Client: My target is a bacterial DUF4258 domain-containing protein: MRWILGWKWTDHVISQMKERNIQENLIELTLDNPDEIAVGNRERKIYQKKFEDKLLRVIVDGDKIITAYFTKKISKYLSKGESK

My starting antibody Fv is: VH: QVQLQQSDAELVKPGASVKISCKASGYNITDDIMHWAKQKPEQGLEWIGYIFQEYGITKYNEKFKGKATLTADKSSSTAYMQLNSLTSEDSAVYFCKRNSFDHWGQGTTLTVSS VL: DIQMTQSPASLSVSVGETVTITCRASENIGYRLAWYQQKQGKSPQLLVYAADRLADGVPSRFSGSGSGTQYSLKINSLQSEDFGSYYCQHTRKSPHTFGGGTRLEIK

Predicted complex (target, then binder):
Amino acid sequence: MRWILGWKWTDHVISQMKERNIQENLIELTLDNPDEIAVGNRERKIYQKKFEDKLLRVIVDGDKIITAYFTKKISKYLSKGESK
Amino acid sequence: QVQLQQSDAELVKPGASVKISCKASGYNITDDIMHWAKQKPEQGLEWIGYIFQEYGITKYNEKFKGKATLTADKSSSTAYMQLNSLTSEDSAVYFCKRNSFDHWGQGTTLTVSS
Amino acid sequence: DIQMTQSPASLSVSVGETVTITCRASENIGYRLAWYQQKQGKSPQLLVYAADRLADGVPSRFSGSGSGTQYSLKINSLQSEDFGSYYCQHTRKSPHTFGGGTRLEIK
Repeated sequence: MRWILGWKWTDHVISQMKERNIQENLIELTLDNPDEIAVGNRERKIYQKKFEDKLLRVIVDGDKIITAYFTKKISKYLSKGESK
Repeated sequence: QVQLQQSDAELVKPGASVKISCKASGYNITDDIMHWAKQKPEQGLEWIGYIFQEYGITKYNEKFKGKATLTADKSSSTAYMQLNSLTSEDSAVYFCKRNSFDHWGQGTTLTVSS
Repeated sequence: DIQMTQSPASLSVSVGETVTITCRASENIGYRLAWYQQKQGKSPQLLVYAADRLADGVPSRFSGSGSGTQYSLKINSLQSEDFGSYYCQHTRKSPHTFGGGTRLEIK
């Protein structure tokens, strides 16, 4: 397990992010300055940030990163106004 | 290995602008987040903001919005910080720092003097 | 913004003594705290990240501790090369605020 900027990263999550081609910097930006934070199962927080045409969703539990993934279903997850 | 080389010290007049550079060797500067910090003599460090050029993302400390502008150029592997409307309060050493590793530029001393 | 209150501002100690520097955050920062050493005329260098993890190559006489809002850097058996300034910085959220610094002078 590694601590990167105060977040706990398991070897499993690190490997998973590499397999998904998700840079650690994008996860960090999402945690630092999210577009929106949702509440998921077990009161986990889901930090969300748009990068180009995709939304990065970072699921955390306290100070621990559980998983992260990209989705193109931006309107499904963001409650932003549709006027833009 | 990785090195961040900053531009030389500047002596400028109040009201002018300056552009401080930070050139990366050993990696391309656009592949990582770059932070900037200010340190006045005998004072603490202040975080200015960061840029992640690949995604066109910048974030500024509110104190420095309008004062500092962060840019980067992929072809030269160089990050820039422009400081506008200079006053004596801007006299400081300015550092660039790579996000993912403890790599710092050597610092650029800015002196704003009448 | 999260404020970082660092103490003491300066300290004069002898080689071989033990030093403790503290930082208090204005709100919970969840271990997202780093300690830097800066020798005069040089760039800062990372000592500790994630509150208690030693950076590569840092001597084991340095240690970090703390949680929530209260954090400390401890230097056991101070060496002459340890003089300089020390800063904490949180990275909980932007802006990434530094503590005011501690100047460590060797008697």

Where do they meet?

Consultant: The structures and binding effects here all come from computation, with no experimental measurements. Numbering runs sequentially along each chain. The heavy chain covers the target's helical stretch from Asn25 to Asp32 and reaches strand residue Phe51. The light chain lies against the target's N-terminal loop, around Trp3 to Trp7, and also meets its Asp32 and Asp63. Each variant is built on the baseline, the best design so far.

Client: Light-chain Arg32 rests on target Leu5, Gly6 and Trp7 and forms a salt bridge with Asp63. Does predicted binding go down after Arg32Asp?

Consultant: Yes, it goes down. The aspartate hydrogen-bonds to the Gly6 backbone but loses Trp7 and the salt bridge, and the pose shifts. A negative charge near target Asp63 is probably unwelcome.

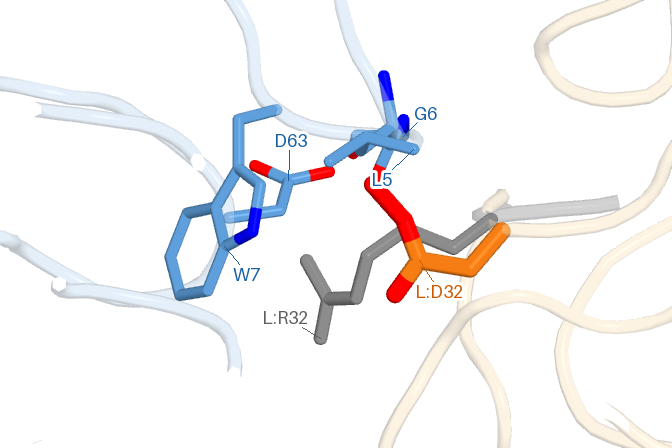
Light-chain Arg32Asp, old side chain gray and new orange, with target Leu5, Gly6, Trp7 and Asp63 in blue. These views use one predicted model apiece and draw its polar contacts as dashes; the discussion ignores those that don't recur across predictions.

Client: Heavy-chain Asp31 grazes target Gln23 and Asn25, while heavy-chain Ile33 sits against Asn25 and Leu29. Which is predicted to bind more tightly, Asp31Thr with Ile33Ser or the baseline?

Consultant: The baseline, by far. The variant has no reliable pose. Losing a hydrophobic partner for Leu29 could matter, but the changes cannot be separated.

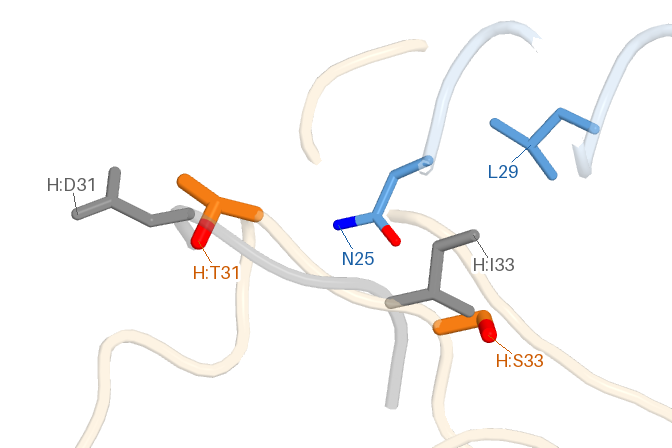
Heavy-chain Asp31Thr and Ile33Ser, with target Asn25 and Leu29.

Client: Heavy-chain Asn99, in CDR-H3, hydrogen-bonds to target Asn25 and Glu28. True or false: Asn99His strengthens predicted binding.

Consultant: True, and this becomes the baseline. Histidine keeps the Glu28 bond and adds packing on Leu5, so its polar ring seems to suit a spot between helix and loop. Light-chain Thr91 also gains a bond to the Leu5 backbone, while some light-chain contact with target Trp3 goes.

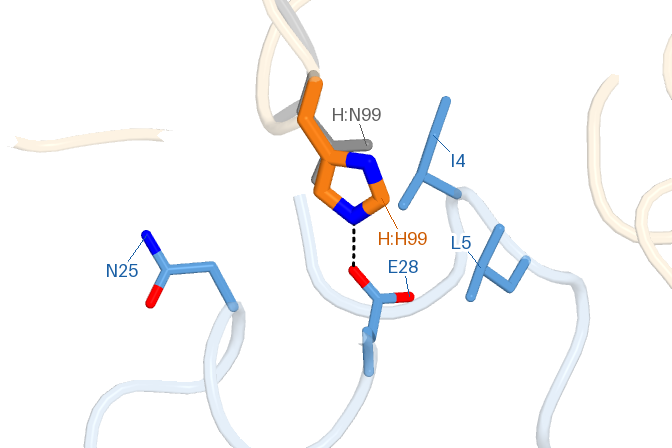
Heavy-chain Asn99His, with target Ile4, Leu5, Asn25 and Glu28.

Client: Heavy-chain Phe101 just brushes target Met1, and light-chain Gly30 brushes Gly6 and Asp63. Your verdict on Phe101Trp with Gly30Ala: tighter, looser or the same?

Consultant: Much looser, in the prediction. The tryptophan lies against Met1, while the alanine makes no lasting contact. These contacts don't explain the drop.

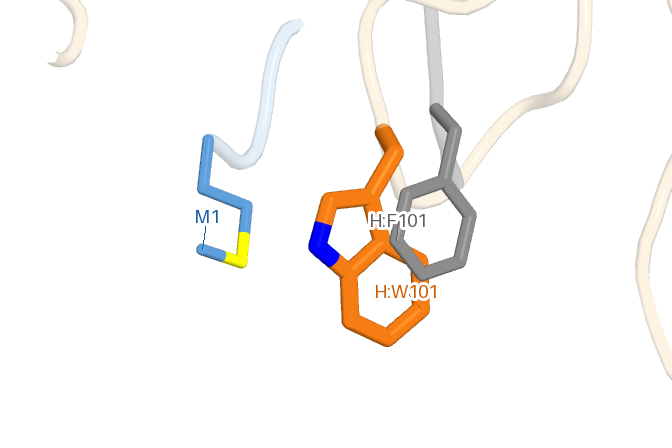
Heavy-chain Phe101Trp, with target Met1.

Client: Heavy-chain Phe52, in CDR-H2, covers target Asn25, Leu26 and Leu29. Is binding better after Phe52Pro, or not?

Consultant: It is predicted to be far worse. Proline keeps only Leu29, heavy-chain Tyr55 leaves target Phe51, and heavy-chain Asp32 loses its bond to Asn25. Proline's constrained backbone may distort the loop.

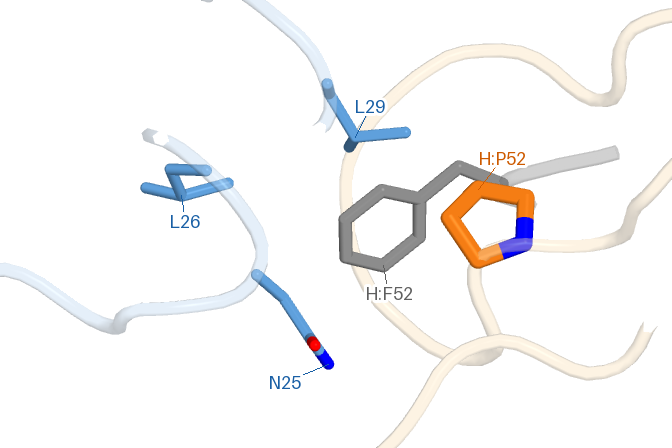
Heavy-chain Phe52Pro, with target Asn25, Leu26 and Leu29.

Client: Heavy-chain Asp102 has no consistent target contact, and light-chain Ser94 hydrogen-bonds to target Asp32. Is Asp102Gly with Ser94Arg an upgrade?

Consultant: No, a large predicted downgrade. The arginine forms a salt bridge with target Asp32 and bonds to Asn33, and the glycine stays out of contact. Attractive new contacts don't guarantee a gain, and either change could be responsible.

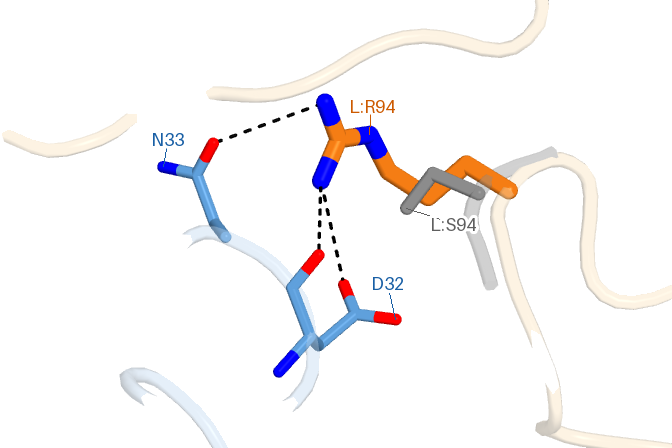
Light-chain Ser94Arg, with target Asp32 and Asn33.

Client: Take light-chain Ser94Arg with heavy-chain Phe52Trp instead, replacing that serine on target Asp32 and the ring over Asn25, Leu26 and Leu29. Does binding fall?

Consultant: Yes, predicted binding falls sharply. Tryptophan covers the same residues and arginine again pairs with target Asp32, but heavy-chain Ile33 loses Leu29. Crowding is plausible. The shared arginine is a suspect, though these pairs don't isolate it.

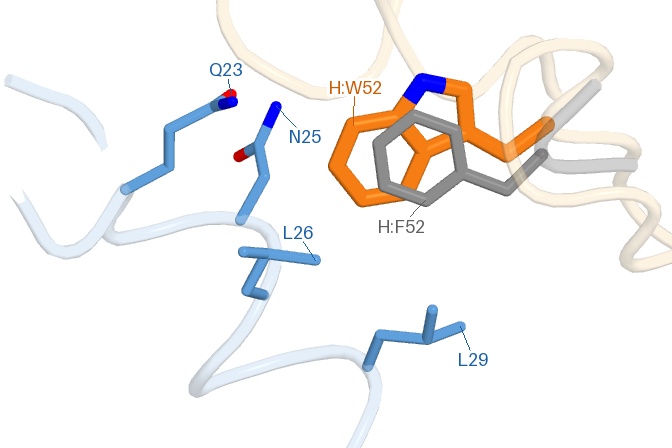
Heavy-chain Phe52Trp, with target Gln23, Asn25, Leu26 and Leu29.

Client: Heavy-chain Tyr55 lies on target Leu26, Phe51 and Glu52. Light-chain Thr91 touches Leu5 and bonds to its backbone. Which binds more tightly, Tyr55Gly with Thr91Ser or the baseline?

Consultant: The predictions strongly favor the baseline. Serine keeps the Leu5 contacts and adds a bond to the Ile4 backbone, whereas glycine loses the tyrosine's contacts. Uncovering that largely hydrophobic patch is the likelier cost, though the changes come together.

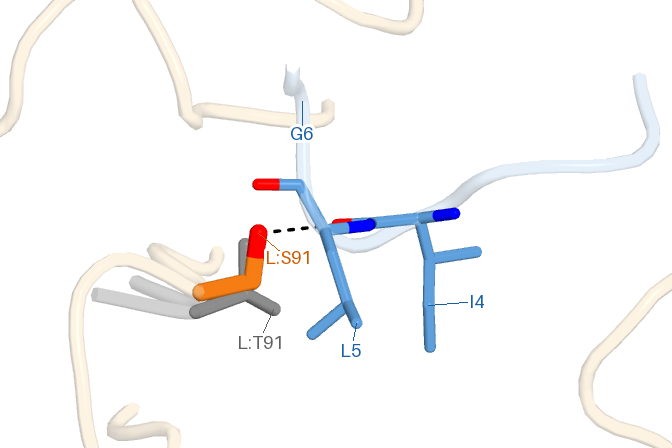
Light-chain Thr91Ser, with target Ile4, Leu5 and Gly6.

Client: Heavy-chain Asp32 hydrogen-bonds to target Asn25, and heavy-chain Phe101 skims Met1. True or false: Asp32Glu with Phe101Met strengthens binding.

Consultant: False; predicted binding weakens. The glutamate hardly reaches Asn25, the methionine has no stable contact, and the pose moves. The longer acid may fit poorly, but the methionine could also contribute.

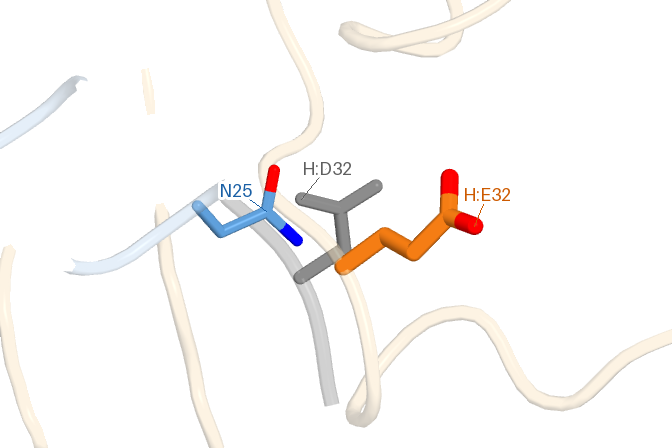
Heavy-chain Asp32Glu, with target Asn25.

Client: What is the verdict on heavy-chain Asp102Phe, where the aspartate makes no regular target contact?

Consultant: Looser, as modelled. The ring only grazes target Leu5. The light chain gains packing on Trp3, but its Thr91 loses the Leu5 backbone bond, suggesting that the target's loop sits differently.

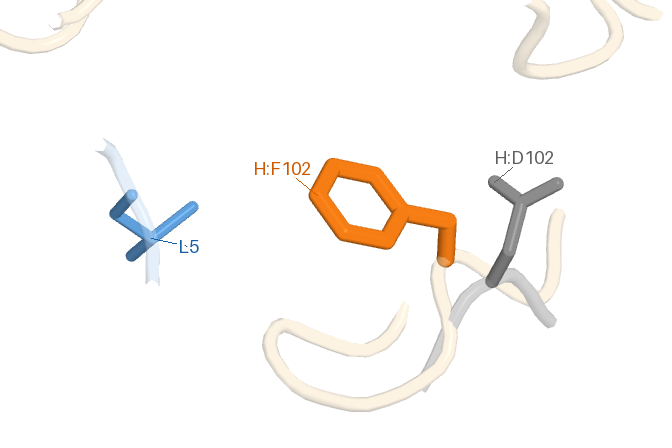
Heavy-chain Asp102Phe, with target Leu5.

Client: Back to light-chain Arg32, on target Leu5, Gly6, Trp7 and Asp63. Is binding better after Arg32Leu?

Consultant: Not better; it is predicted to be about unchanged, so the baseline stays. Leucine keeps Gly6 and Trp7 without the salt bridge. Light-chain Tyr31 picks up Trp7 and bonds to the backbones of target Lys8 and Asp63, perhaps compensating. The positive charge looks dispensable.

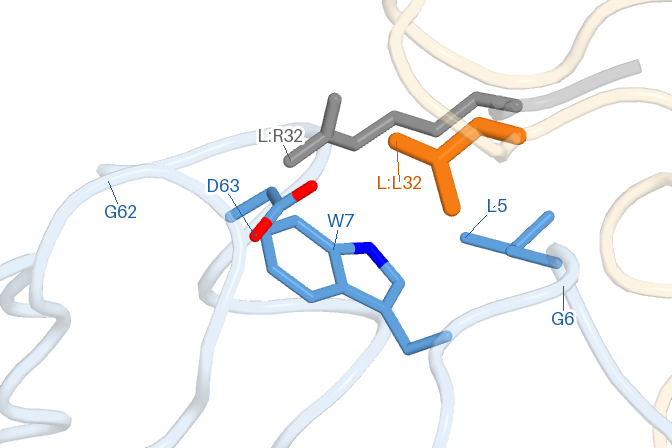
Light-chain Arg32Leu, with target Leu5, Gly6, Trp7 and Asp63.

Client: Is heavy-chain Asp102Tyr an upgrade on that non-contacting aspartate?

Consultant: No, a steep predicted downgrade. Tyrosine finds no firm contact, and light-chain Thr91 again loses its bond to target Leu5. The aspartate may matter indirectly, by shaping CDR-H3.

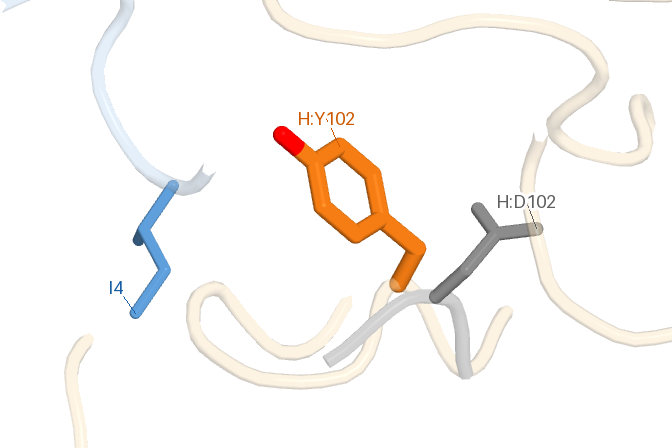
Heavy-chain Asp102Tyr, with target Ile4.

Client: Does binding drop with heavy-chain Phe101Trp alone, replacing the ring that brushes target Met1?

Consultant: Yes, predicted binding drops. Tryptophan makes no steady contact, and light-chain Arg32 loses its salt bridge to target Asp63. The cause is unclear from the contacts. The earlier pair fares worse still, so light-chain Gly30Ala probably adds its own cost.

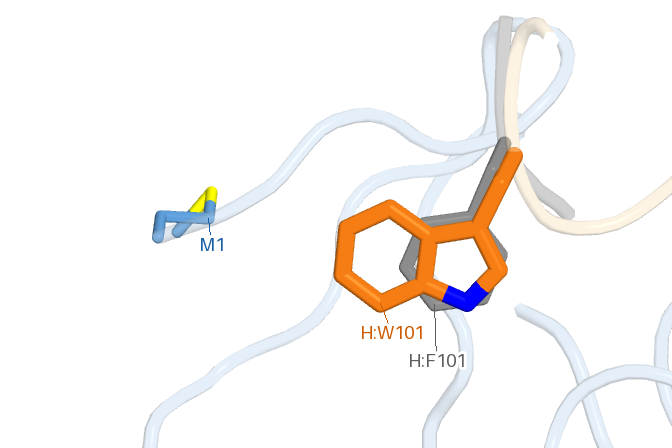
Heavy-chain Phe101Trp, with target Met1.

Client: Heavy-chain Tyr50 rests on target Leu29 and hydrogen-bonds to target Asp32, while heavy-chain Glu54 grazes Glu52. How does Tyr50Phe with Glu54Ser compare with the baseline?

Consultant: The baseline is expected to bind more tightly. Phenylalanine keeps Leu29 but lacks the hydroxyl to bond with target Asp32, and serine still grazes Glu52. The lost bond is a plausible cause, though not an isolated one.

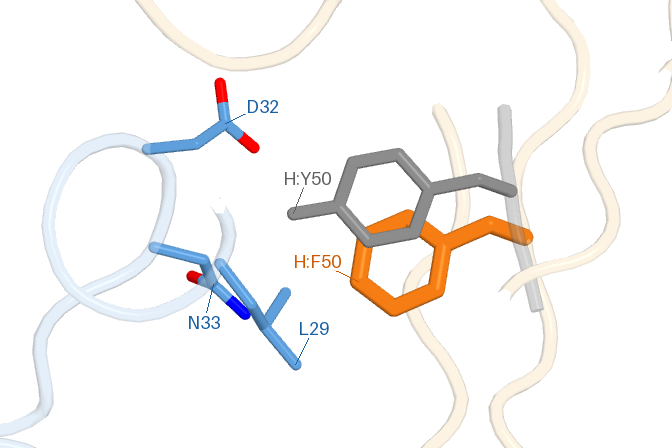
Heavy-chain Tyr50Phe, with target Leu29, Asp32 and Asn33.

Client: Light-chain Thr91 meets target Leu5 through packing and a backbone bond. True or false: Thr91Lys strengthens binding.

Consultant: False; computed binding gets weaker. Lysine retains the packing but loses the bond. A short hydroxyl side chain seems better placed to reach that backbone.

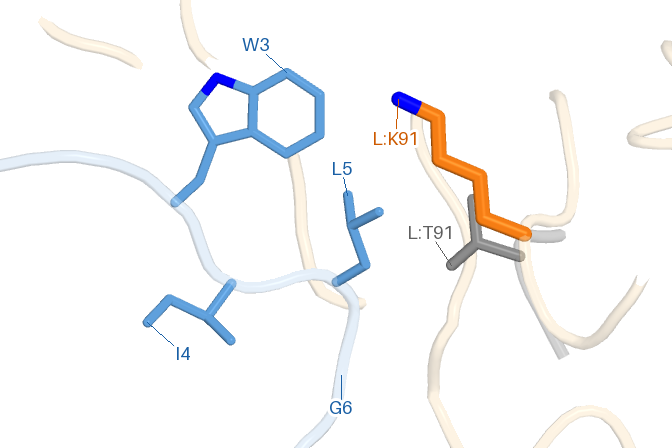
Light-chain Thr91Lys, with target Trp3, Ile4, Leu5 and Gly6.

Client: Heavy-chain Phe52Leu replaces the ring on target Asn25, Leu26 and Leu29. Tighter, looser or the same?

Consultant: About the same, by prediction, so the baseline stands. Leucine keeps only Leu29, and heavy-chain Ile33 takes up Asn25. Proline keeps that same contact yet fares far worse, which points to backbone shape as its problem.

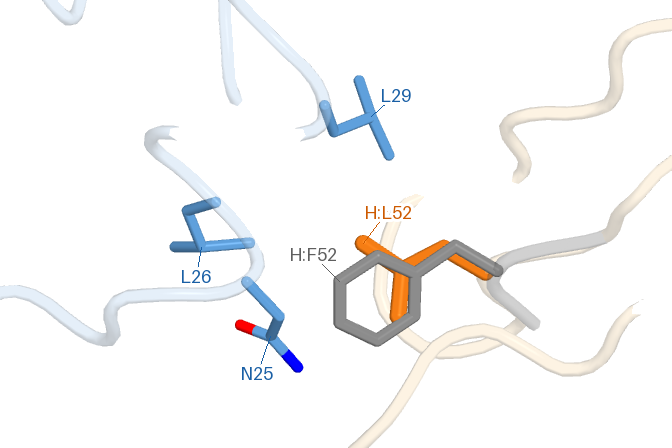
Heavy-chain Phe52Leu, with target Asn25, Leu26 and Leu29.

Client: Heavy-chain Ile57 contacts target Leu29, Lys49 and Phe51, and light-chain Lys93 is barely in reach of target Asp32. Is binding better after Ile57Val with Lys93Arg?

Consultant: Better, yes, in the prediction, and both changes are kept. Valine holds Leu29 and Phe51 but releases Lys49, while arginine remains marginal. Heavy-chain Tyr55 gains a bond to target Gln23 and heavy-chain Ser100 one to Asn25, though heavy-chain Asp31 loses its backbone bond there. The helix may seat better, but neither change can be credited alone.

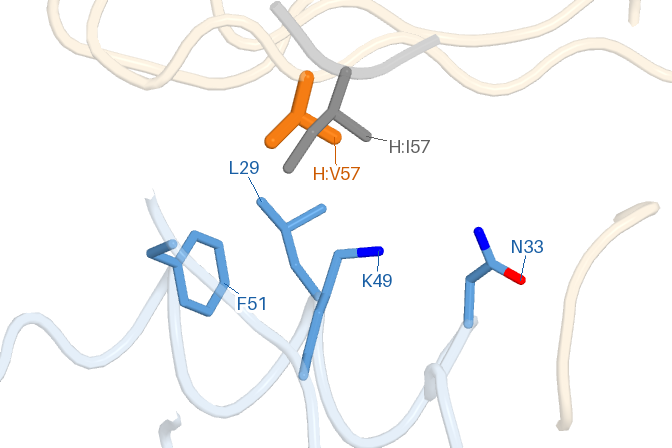
Heavy-chain Ile57Val, with target Leu29, Asn33, Lys49 and Phe51.

Client: Which design is best overall?

Consultant: The one carrying heavy-chain Asn99His and Ile57Val with light-chain Lys93Arg. Its modelled interface is confident, and it is predicted to bind far better than the start.

Its sequence is: VH: QVQLQQSDAELVKPGASVKISCKASGYNITDDIMHWAKQKPEQGLEWIGYIFQEYGVTKYNEKFKGKATLTADKSSSTAYMQLNSLTSEDSAVYFCKRHSFDHWGQGTTLTVSS VL: DIQMTQSPASLSVSVGETVTITCRASENIGYRLAWYQQKQGKSPQLLVYAADRLADGVPSRFSGSGSGTQYSLKINSLQSEDFGSYYCQHTRRSPHTFGGGTRLEIK

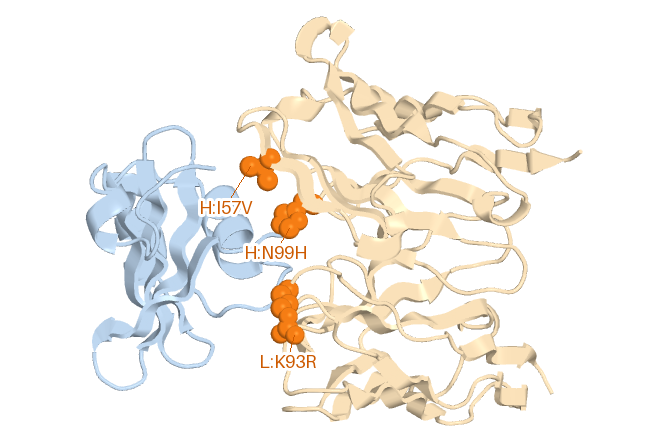
The final complex, target pale blue and binder pale orange, with side chains that differ from the start as orange spheres.

Client: What does this target want from a binder?

Consultant: The predictions favor hydrophobic cover for target Leu26, Leu29 and Phe51, supplied by heavy-chain Ile33, Phe52 or Leu52, Tyr55 and Val57. Around that patch, they favor well-placed hydrogen bonds: heavy-chain Asp32 and Ser100 to target Asn25, and heavy-chain Tyr50 with light-chain Ser94 and His96 to target Asp32. Heavy-chain His99, linking target Glu28 to Leu5, is the clearest single gain. Along the target's N-terminal loop, they favor a small hydroxyl at light-chain 91 and arginine or leucine at light-chain 32.

They disfavor aspartate at light-chain 32, lysine at light-chain 91, proline at heavy-chain 52, and tryptophan at heavy-chain 101 or aromatics at 102, although those last positions hardly touch the target. On the less certain evidence of paired changes, they also argue against arginine at light-chain 94 and against shrinking heavy-chain Ile33 or Tyr55.